# A nanobody against the enamine deaminase RidA

The binder covers a surface of actinomycete RidA made mostly of loops. One, near the start of the chain, is rich in proline, alanine and glycine, so it offers small nonpolar patches and accessible backbone. Another carries a phenylalanine followed by a largely polar turn, and a further phenylalanine and a glutamate lie at the edge of the site.

Target sequence: MRNPTPVTSPAIGPAAGPYSPAVRVGDLLFVSGQGPFRPDGSQAGPTFHDQAEAVFDNIAALAAEAGTSLAHAVRIGCYLSTLAHFAEWNEACQRRLSAPHPARTTVPVALPGFDIEVDAVLWIPPASEDAASEDAAR

Starting nanobody (VHH) sequence: QVQLQESGGGLVQAGGSLRLSCAASGNTISNYRMGWYRQAPGKEREFVAGIGLGGTNYADSVKGRFTISRDNAKNTVYLQMNSLKPEDTAVYYCAAIGGGSASAYWGQGTQVTVSS

Here is the predicted structure of the unmutated complex.
Amino acid sequence: MRNPTPVTSPAIGPAAGPYSPAVRVGDLLFVSGQGPFRPDGSQAGPTFHDQAEAVFDNIAALAAEAGTSLAHAVRIGCYLSTLAHFAEWNEACQRRLSAPHPARTTVPVALPGFDIEVDAVLWIPPASEDAASEDAAR
Amino acid sequence: QVQLQESGGGLVQAGGSLRLSCAASGNTISNYRMGWYRQAPGKEREFVAGIGLGGTNYADSVKGRFTISRDNAKNTVYLQMNSLKPEDTAVYYCAAIGGGSASAYWGQGTQVTVSS
């Protein structure tokens, strides 16, 4: 078993407590719960759509640092301020994720001043380069 | 672990100005996304201004009136508030937003009251 390694991104900055923004173990990336905060320190919103986009952008930034993307999400945990957002959450997943869809949990929880938090596990493919698939098309 | 302490709040007449300070200790804030938030009685906490690696941003209600800045040598973030309105009355909180977390470190808050 390879040792876990922490993963960060310049877009989101260093951890502010006893956690890692993400941890790589072998070919998996474990991503801590992301809130709807942008690189400039602003909070996205007020719409749910804008918040969900910012959350997925944060996950995508961490994924890119590990050589993977949202297309390789295998597990998603979602924490909503109310289940009234469930349909909008499904729309965000359709917009930002790819088939096959990740294993998913969605629950309502108290959130401090925003409507969505998401954690994830992503698969890190070997030699995750798009150039290989373009070369195969020749 | 970062700790935040706000100061500079108080009572001010409409049209007046205040400067809030957020002194950080326990870690340097130069690499953190930093923000000011406010909460009026009976309302949810709302974003006011942010400063981070990608620059600054402001809530629409404060654009042109409020300015966020950072002094890394003093490990301090400021909010200059001009042309204050009664609607700006709230407790103002400083936040340090860590990478990879929905959680932030929050200060204790400082009261700003704008009288007509």
């Amino acid at each position: 078993m390879r040792n876990p390694t922490p993963v960060t991104s310049p877009a989101i900055g260093p951890a502010a407590g006893p956690y890692s923004p993400a941890v790589r173990v072998g070919d998996l990336l474990f991503v801590s719960g992301q809130g709807p905060f942008r690189p400039d320190g602003s909070q996205a919103g007020p719409t749910f759509h804008d918040q969900a986009e910012a959350v997925f952008d944060n996950i995508a930034a961490l994924a890119a640092e590990a050589g993977t993307s949202l297309a390789h999400a295998v597990r998603i945990g979602c924490y909503l301020s109310t289940l009234a957002h469930f349909a909008e959450w499904n729309e965000a997943c359709q917009r930002r994720l790819s088939a096959p869809h990740p294993a998913r949990t969605t629950v309502p929880v108290a959130l401090p001043g925003f409507d969505i938090e998401v954690d994830a596990v992503l698969w890190i493919p070997p030699a995750s380069e798009d150039a290989a698939s373009e070369d195969a098309a020749r | 672990q970062v700790q935040l302490q706000e100061s500079g709040g108080g009572l001010v007449q409409a049209g007046g100005s205040l400067r809030l300070s957020c002194a950080a200790s326990g870690n340097t804030i130069s690499n953190y996304r930093m923000g000011w938030y406010r909460q009026a009685p009976g309302k949810e906490r709302e974003f006011v201004a942010g400063i981070g690696l990608g620059g600054t941003n402001y809530a629409d209600s404060v654009k042109g009136r409020f300015t966020i800045s950072r002094d890394n040598a003093k490990n301090t973030v400021y909010l200059q508030m001009n042309s204050l309105k009664p609607e700006d009355t709230a407790v103002y909180y400083c936040a340090a937003i860590g990478g990879g977390s929905a959680s932030a470190y929050w200060g204790q808050g400082t009261q700003v009251t704008v009288s007509s």

Residues are numbered sequentially along each chain, not by an antibody scheme. Every structure and binding effect here comes from computation, not measurement.

At the outset, the binder's CDR1 lies against target Ile12 to Ala16 and reaches the loop from Phe37 to Gly41. CDR2 and nearby framework residues meet target Asp40 to Gln43, while CDR3 touches Tyr19, Phe37, Phe114 and Glu117, among others. Each round edits the running best, initially the starting design, and is judged against it.

## Round 1: N31G

Introduced into CDR1, N31G has essentially no effect on predicted binding. Binder Asn31 rests against target Pro14, whereas glycine only grazes Gly13 and Pro14. A polar amide is an indifferent partner for a proline ring, which may explain why it is not missed. The edit is not kept.

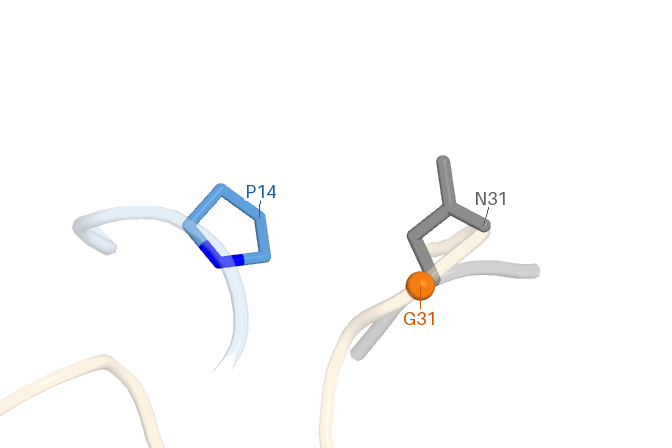
N31G beside target Pro14, with the old side chain gray, the new one orange and target residues blue. These views use one predicted model apiece and draw its polar contacts as dashes; the description keeps to bonds found in a majority of the models.

## Round 2: G50Y

For G50Y, the direction of predicted binding is downward. Binder Gly50, in CDR2, lightly touches target Asp40 and Gly41, and with tyrosine there the complex cannot be placed reliably. An aromatic ring probably has no room where the chains approach so closely. Gly50 stays.

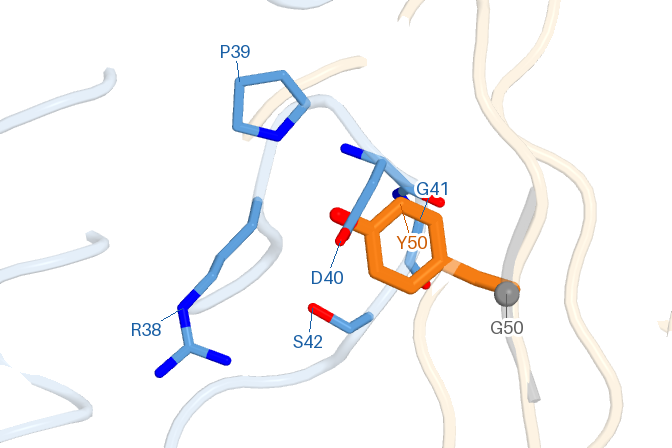
G50Y laid onto the earlier pose, with target Arg38 to Ser42.

## Round 3: R33Y

The R33Y variant shows poorer predicted binding. In CDR1, binder Arg33 hydrogen-bonds to the backbone of target Ile12, Phe37 and Arg38, and lies against Ile12, Pro39 and Gly41. Its guanidinium group suits backbone carbonyls, donating in several directions to bridge the target's loops. Tyrosine's hydroxyl is unlikely to replace that network, and the variant has no dependable modelled pose. Arg33 stays.

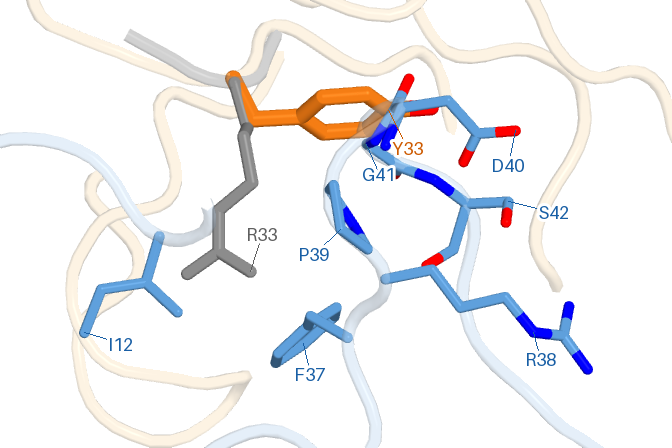
R33Y laid onto the earlier pose, with target Ile12 and Phe37 to Ser42.

## Round 4: G50S and G98F

With G50S and G98F, the modelled complex seems more loosely bound. Binder Gly50 borders target Asp40 and Gly41, while Gly98 in CDR3 skims Ile12, Pro14, Ala16 and Tyr19. The variant's orientation is uncertain, so its new contacts are unknown. Crowding is plausible at either site, but the two edits cannot be separated. Neither is kept.

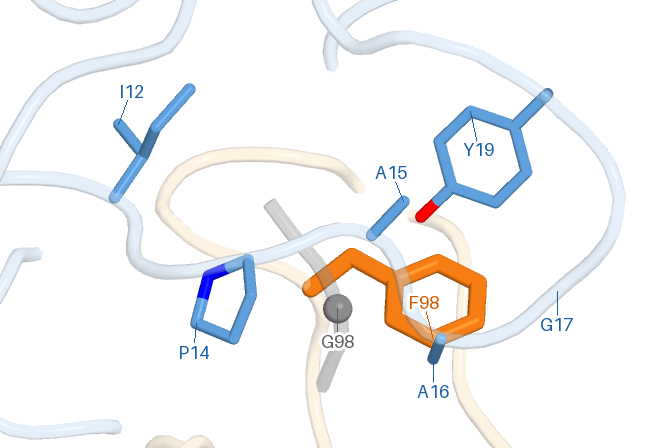
G98F laid onto the earlier pose, with target Ile12, Pro14 to Gly17 and Tyr19.

## Round 5: G50K

G50K lowers predicted affinity. Lysine might seem a good partner for target Asp40, beside binder Gly50, but again no trustworthy pose emerges. Aromatic and charged replacements fare alike, suggesting that space matters more here than side-chain chemistry. The starting design remains the running best.

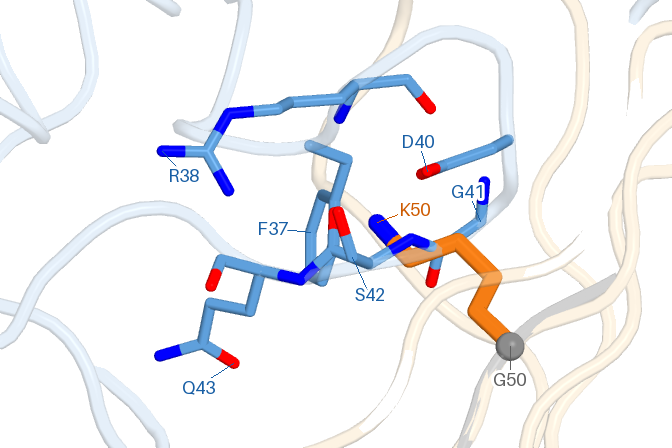
G50K laid onto the earlier pose, with target Phe37, Arg38 and Asp40 to Gln43.

## Round 6: Y105Q

Introduced at the end of CDR3, Y105Q leaves predicted binding about the same. Binder Tyr105 covers target Ala16 and Gly17, whereas glutamine just brushes Ala16. Meanwhile, binder Gln1 settles against target Gly17 and Pro18, perhaps making up for the missing ring. The edit is not kept.

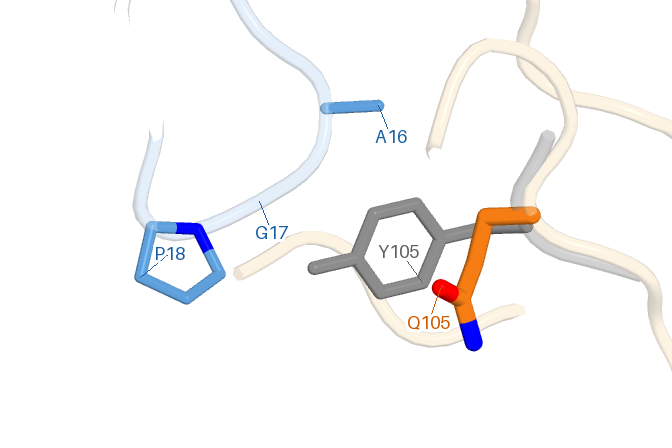
Y105Q with target Ala16, Gly17 and Pro18.

## Round 7: A102N

For A102N, predicted binding moves neither up nor down appreciably. Binder Ala102 in CDR3 sits against target Phe114 and Glu117, and asparagine retains only a faint touch on Glu117. The alanine's contacts therefore seem to contribute little. The running best is unchanged.

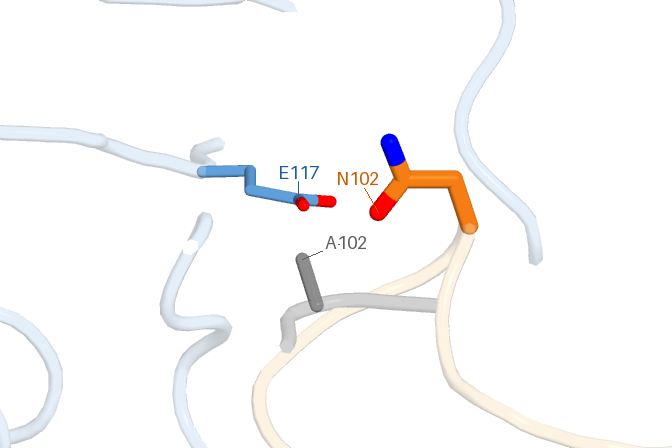
A102N near target Glu117, with the old binder laid onto the new pose.

## Round 8: L53F

The L53F variant shows roughly unchanged predicted binding. Binder Leu53 in CDR2 grazes target Pro10 and Pro39, and phenylalanine grazes only Pro39. Aromatic rings can stack well on proline, but this one makes no firm contact. Leu53 stays.

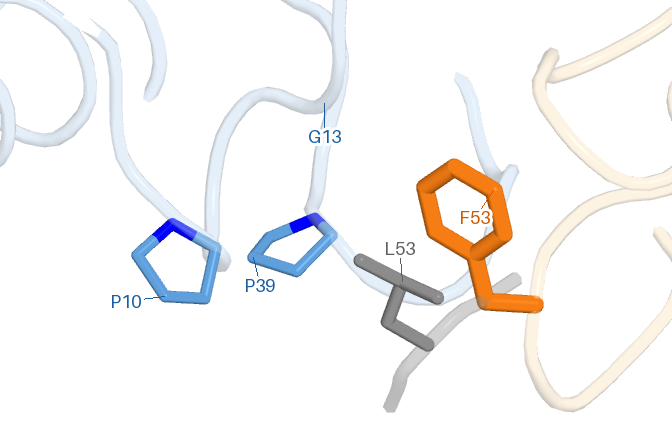
L53F with target Pro10, Gly13 and Pro39.

## Round 9: I51V

With I51V, the modelled complex seems about as tightly bound. Binder Ile51 in CDR2 forms a backbone-to-backbone hydrogen bond with target Asp40, and valine preserves it. A main-chain contact can be expected to survive an exchange of similar β-branched residues. The edit is not carried forward.

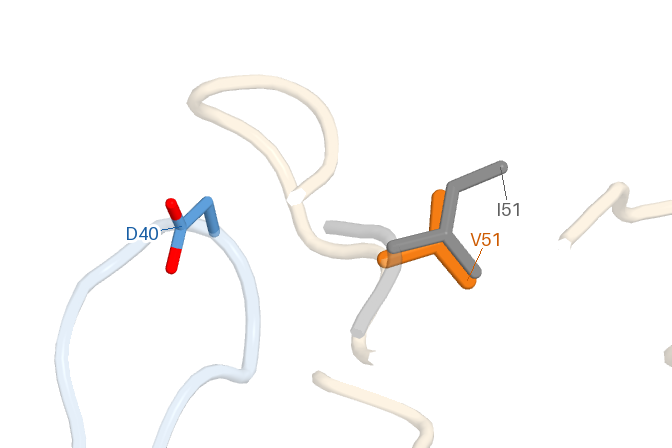
I51V beside target Asp40.

## Round 10: Y32V and G54P

Together, Y32V and G54P raise predicted affinity. Binder Tyr32 in CDR1 lies against target Pro14 and Ala16 and hydrogen-bonds to the Ala15 backbone, while valine only skims Pro14. In CDR2, Pro54 touches target Pro39 and Asp40 as lightly as glycine does.

The new contacts appear elsewhere. Binder Val2 comes to rest on target Ala16 and forms a backbone-to-backbone hydrogen bond with it, and the bond to target Tyr19 passes from the backbone of binder Gly99 to that of Gly98. The smaller residue at 32 may let the binder's N-terminus approach, and proline may stiffen CDR2, but neither edit is tested alone. Both enter the running best.

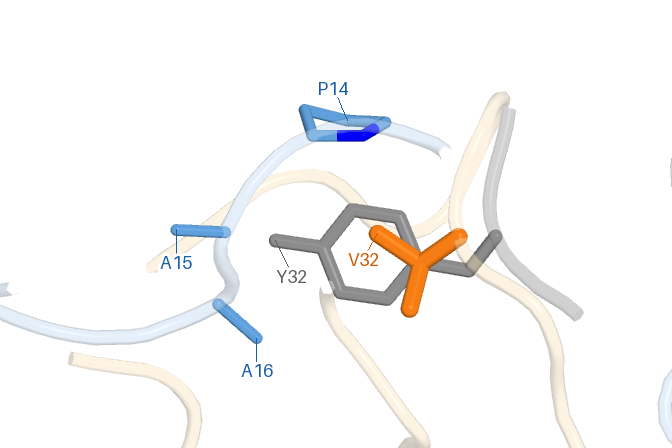
Y32V with target Pro14, Ala15 and Ala16.

## Round 11: S30E

Introduced into CDR1, S30E improves predicted binding. Binder Ser30 has no lasting contact with the target, and glutamate merely brushes Pro14. Elsewhere, binder Asn27 gains contact with target Ala16, and binder Asn57 with Asp40. No salt bridge explains the gain, which may arise indirectly from how the loops settle. Glu30 is carried forward.

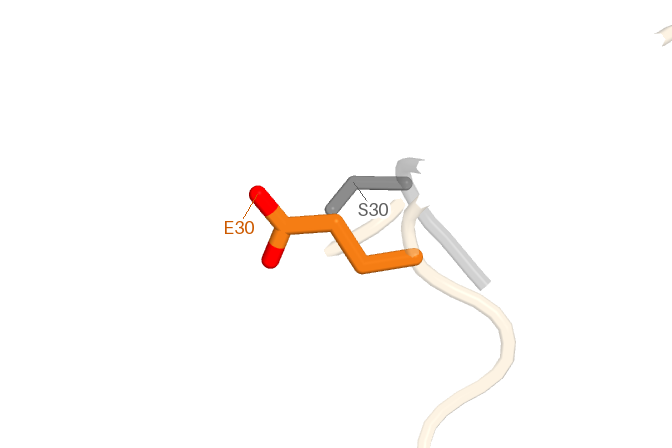
S30E, with no target residue close enough to be drawn.

## Round 12: G100D and S103V

For G100D with S103V, both in CDR3, predicted binding moves downward. Binder Gly100 lightly touches target Gly33 to Gly35, whereas Asp100 lies against Tyr19 and hydrogen-bonds through its backbone to Tyr19 and Gly35. Ser103 skims target Pro112, Phe114 and Glu117, whereas Val103 meets Phe37. Binder Gly99 also gains a bond to target Tyr19, and binder Ser101 engages Gln34 and Gly35.

However, binder Val2 and Asn27 both lose their hold on target Ala16. That loss, or the cost of partly burying a carboxylate, may outweigh the additions, though neither edit can be singled out. Both are dropped.

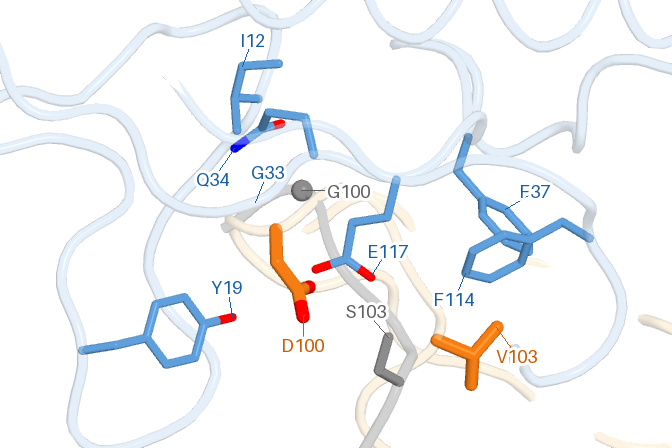
G100D and S103V with target residues including Tyr19, Gly33, Gln34, Phe37, Phe114 and Glu117.

## Round 13: P54L

The P54L variant shows better predicted binding. In the running best, binder Pro54 makes no persistent contact with the target. Leucine reaches target Pro10 and Ala11, and no other contact change is noted. Its longer, branched hydrocarbon suits this small nonpolar patch, and covering the patch probably accounts for the gain. Leu54 joins Val32 and Glu30 in the running best.

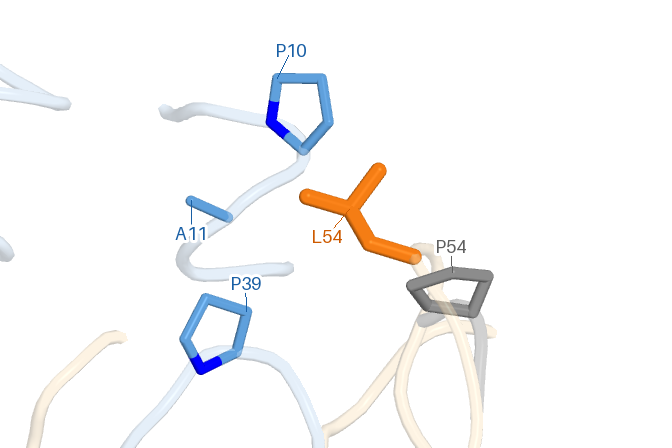
P54L with target Pro10, Ala11 and Pro39.

## Round 14: I97W

With I97W, the modelled complex seems far more loosely bound. Binder Ile97 in CDR3 sits against target Phe37, and tryptophan reaches both Phe37 and Phe114. The framework contacts shift too: binder Tyr37 trades its hydrogen bond to the target Gly41 backbone for one to Gln43, and binder Asn57 meets Ser42. Although the indole finds aromatic partners, its bulk may disturb the fit against this loop. Ile97 stays.

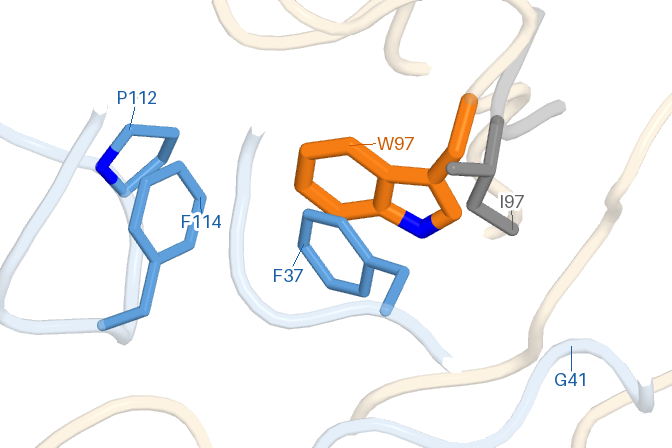
I97W with target Phe37, Gly41, Pro112 and Phe114.

## Round 15: A96G

A96G lowers predicted affinity. Binder Ala96, at the base of CDR3, just touches target Ala16, while glycine has no stable contact. The hydrogen bond from the backbone of binder Gly98 to target Tyr19 also disappears. Removing the methyl group may loosen an already glycine-rich loop. Ala96 stays.

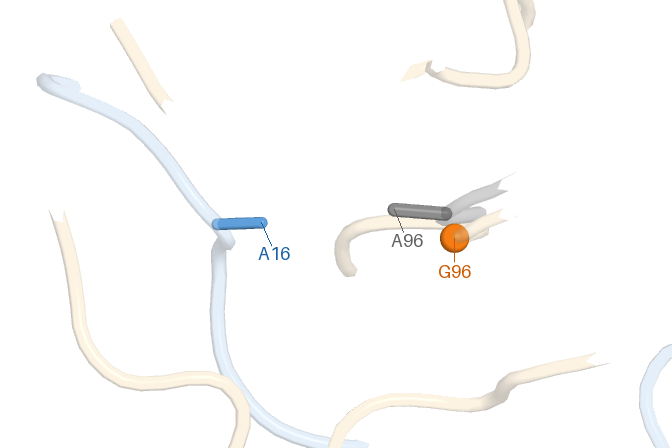
A96G near target Ala16.

## Round 16: G99M

Introduced into CDR3, G99M impairs predicted binding. Binder Gly99 forms a backbone-to-backbone hydrogen bond with target Pro14. Methionine instead bonds to the Gly35 backbone and lies among Ile12, Ala15, Tyr19, Pro21 and Gln34, while binder Ser101 gains a bond to target Glu117. The bond between binder Gly98 and target Tyr19 is lost as well. Fitting in a side chain apparently rearranges the loop, at a cost the extra contact does not repay. Gly99 stays.

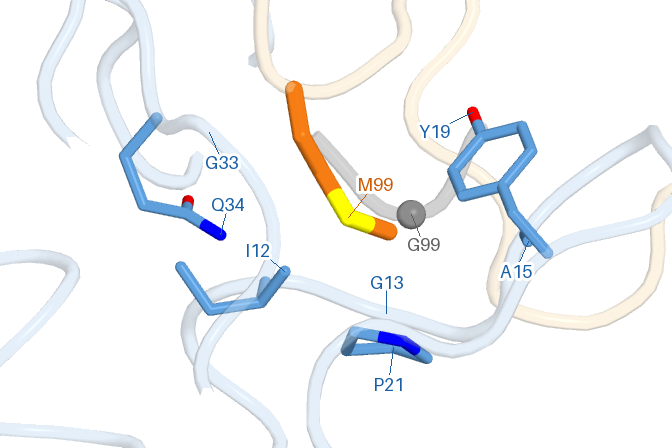
G99M with target residues including Ile12, Ala15, Tyr19, Pro21 and Gln34, the old binder laid onto the new pose.

## Round 17: A96P

For A96P, predicted binding moves sharply downward. Proline presses on target Ala16 more firmly than alanine does, and binder Gly100 and Ser101 gain backbone hydrogen bonds to target Gly33 and Glu117, respectively. Yet binder Val2 loses its bond to target Ala16, Asn27 loses contact with that residue, and binder Tyr37 releases target Gly41. Proline lacks an amide hydrogen and restricts the backbone, so it may distort the base of CDR3. Since glycine also fares worse, this position seems to need alanine's particular shape. The edit is dropped.

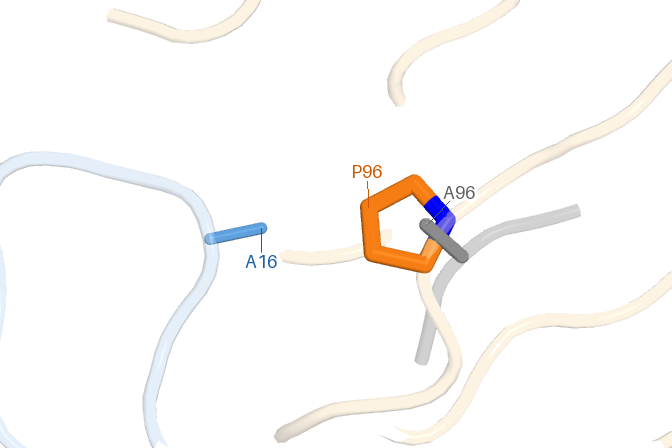
A96P beside target Ala16.

## The final design

The overall best is the design from round 13, which differs from the start by S30E, Y32V and G54L. Its predicted binding is far better than the starting design's, and its modelled interface is moderately confident.

Final sequence: QVQLQESGGGLVQAGGSLRLSCAASGNTIENVRMGWYRQAPGKEREFVAGIGLLGTNYADSVKGRFTISRDNAKNTVYLQMNSLKPEDTAVYYCAAIGGGSASAYWGQGTQVTVSS

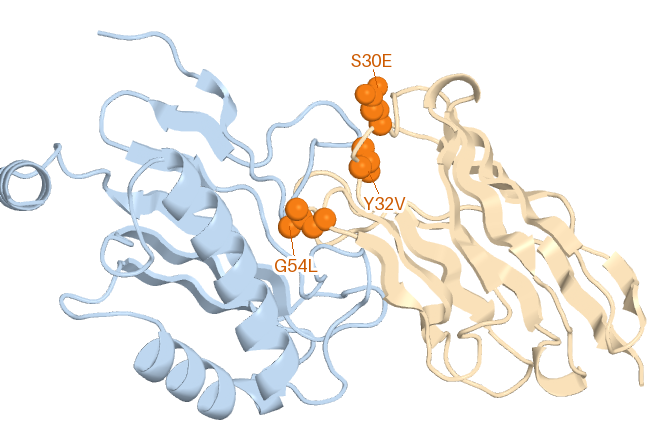
The whole final complex, with the target pale blue, the binder pale orange and the side chains that differ from the start as orange spheres.

## What this target wants from a binder

The predictions favor a binder that fits closely against the target's loop backbones. Arginine at binder position 33 bridges target Ile12, Phe37 and Arg38. Glycines at binder 98, 99 and 100 bring the main chain to target Tyr19, Pro14 and Gly35. Glycine at 50 leaves room beside target Asp40, which bonds to binder 51 and Asn57, while binder Tyr37 holds the backbone of target Gly41.

For the nonpolar patches, the predictions favor aliphatic side chains of moderate size: Leu54 on target Pro10 and Ala11, Ile97 on Phe37, and Val2, joined by Asn27, on Ala16. Alanine is preferred at binder 96. Glu30 appears to help indirectly, and Val32 is supported only as part of a paired edit. Binder positions 31, 51, 53, 102 and 105 tolerate the substitutions tried.

The predictions argue against replacing Arg33 with tyrosine, adding bulk at binder 50, 97 or 99, and placing glycine or proline at 96. Extra CDR3 contacts are no advantage in these models when they come with the loss of existing ones at target Ala16, Tyr19 or Gly41.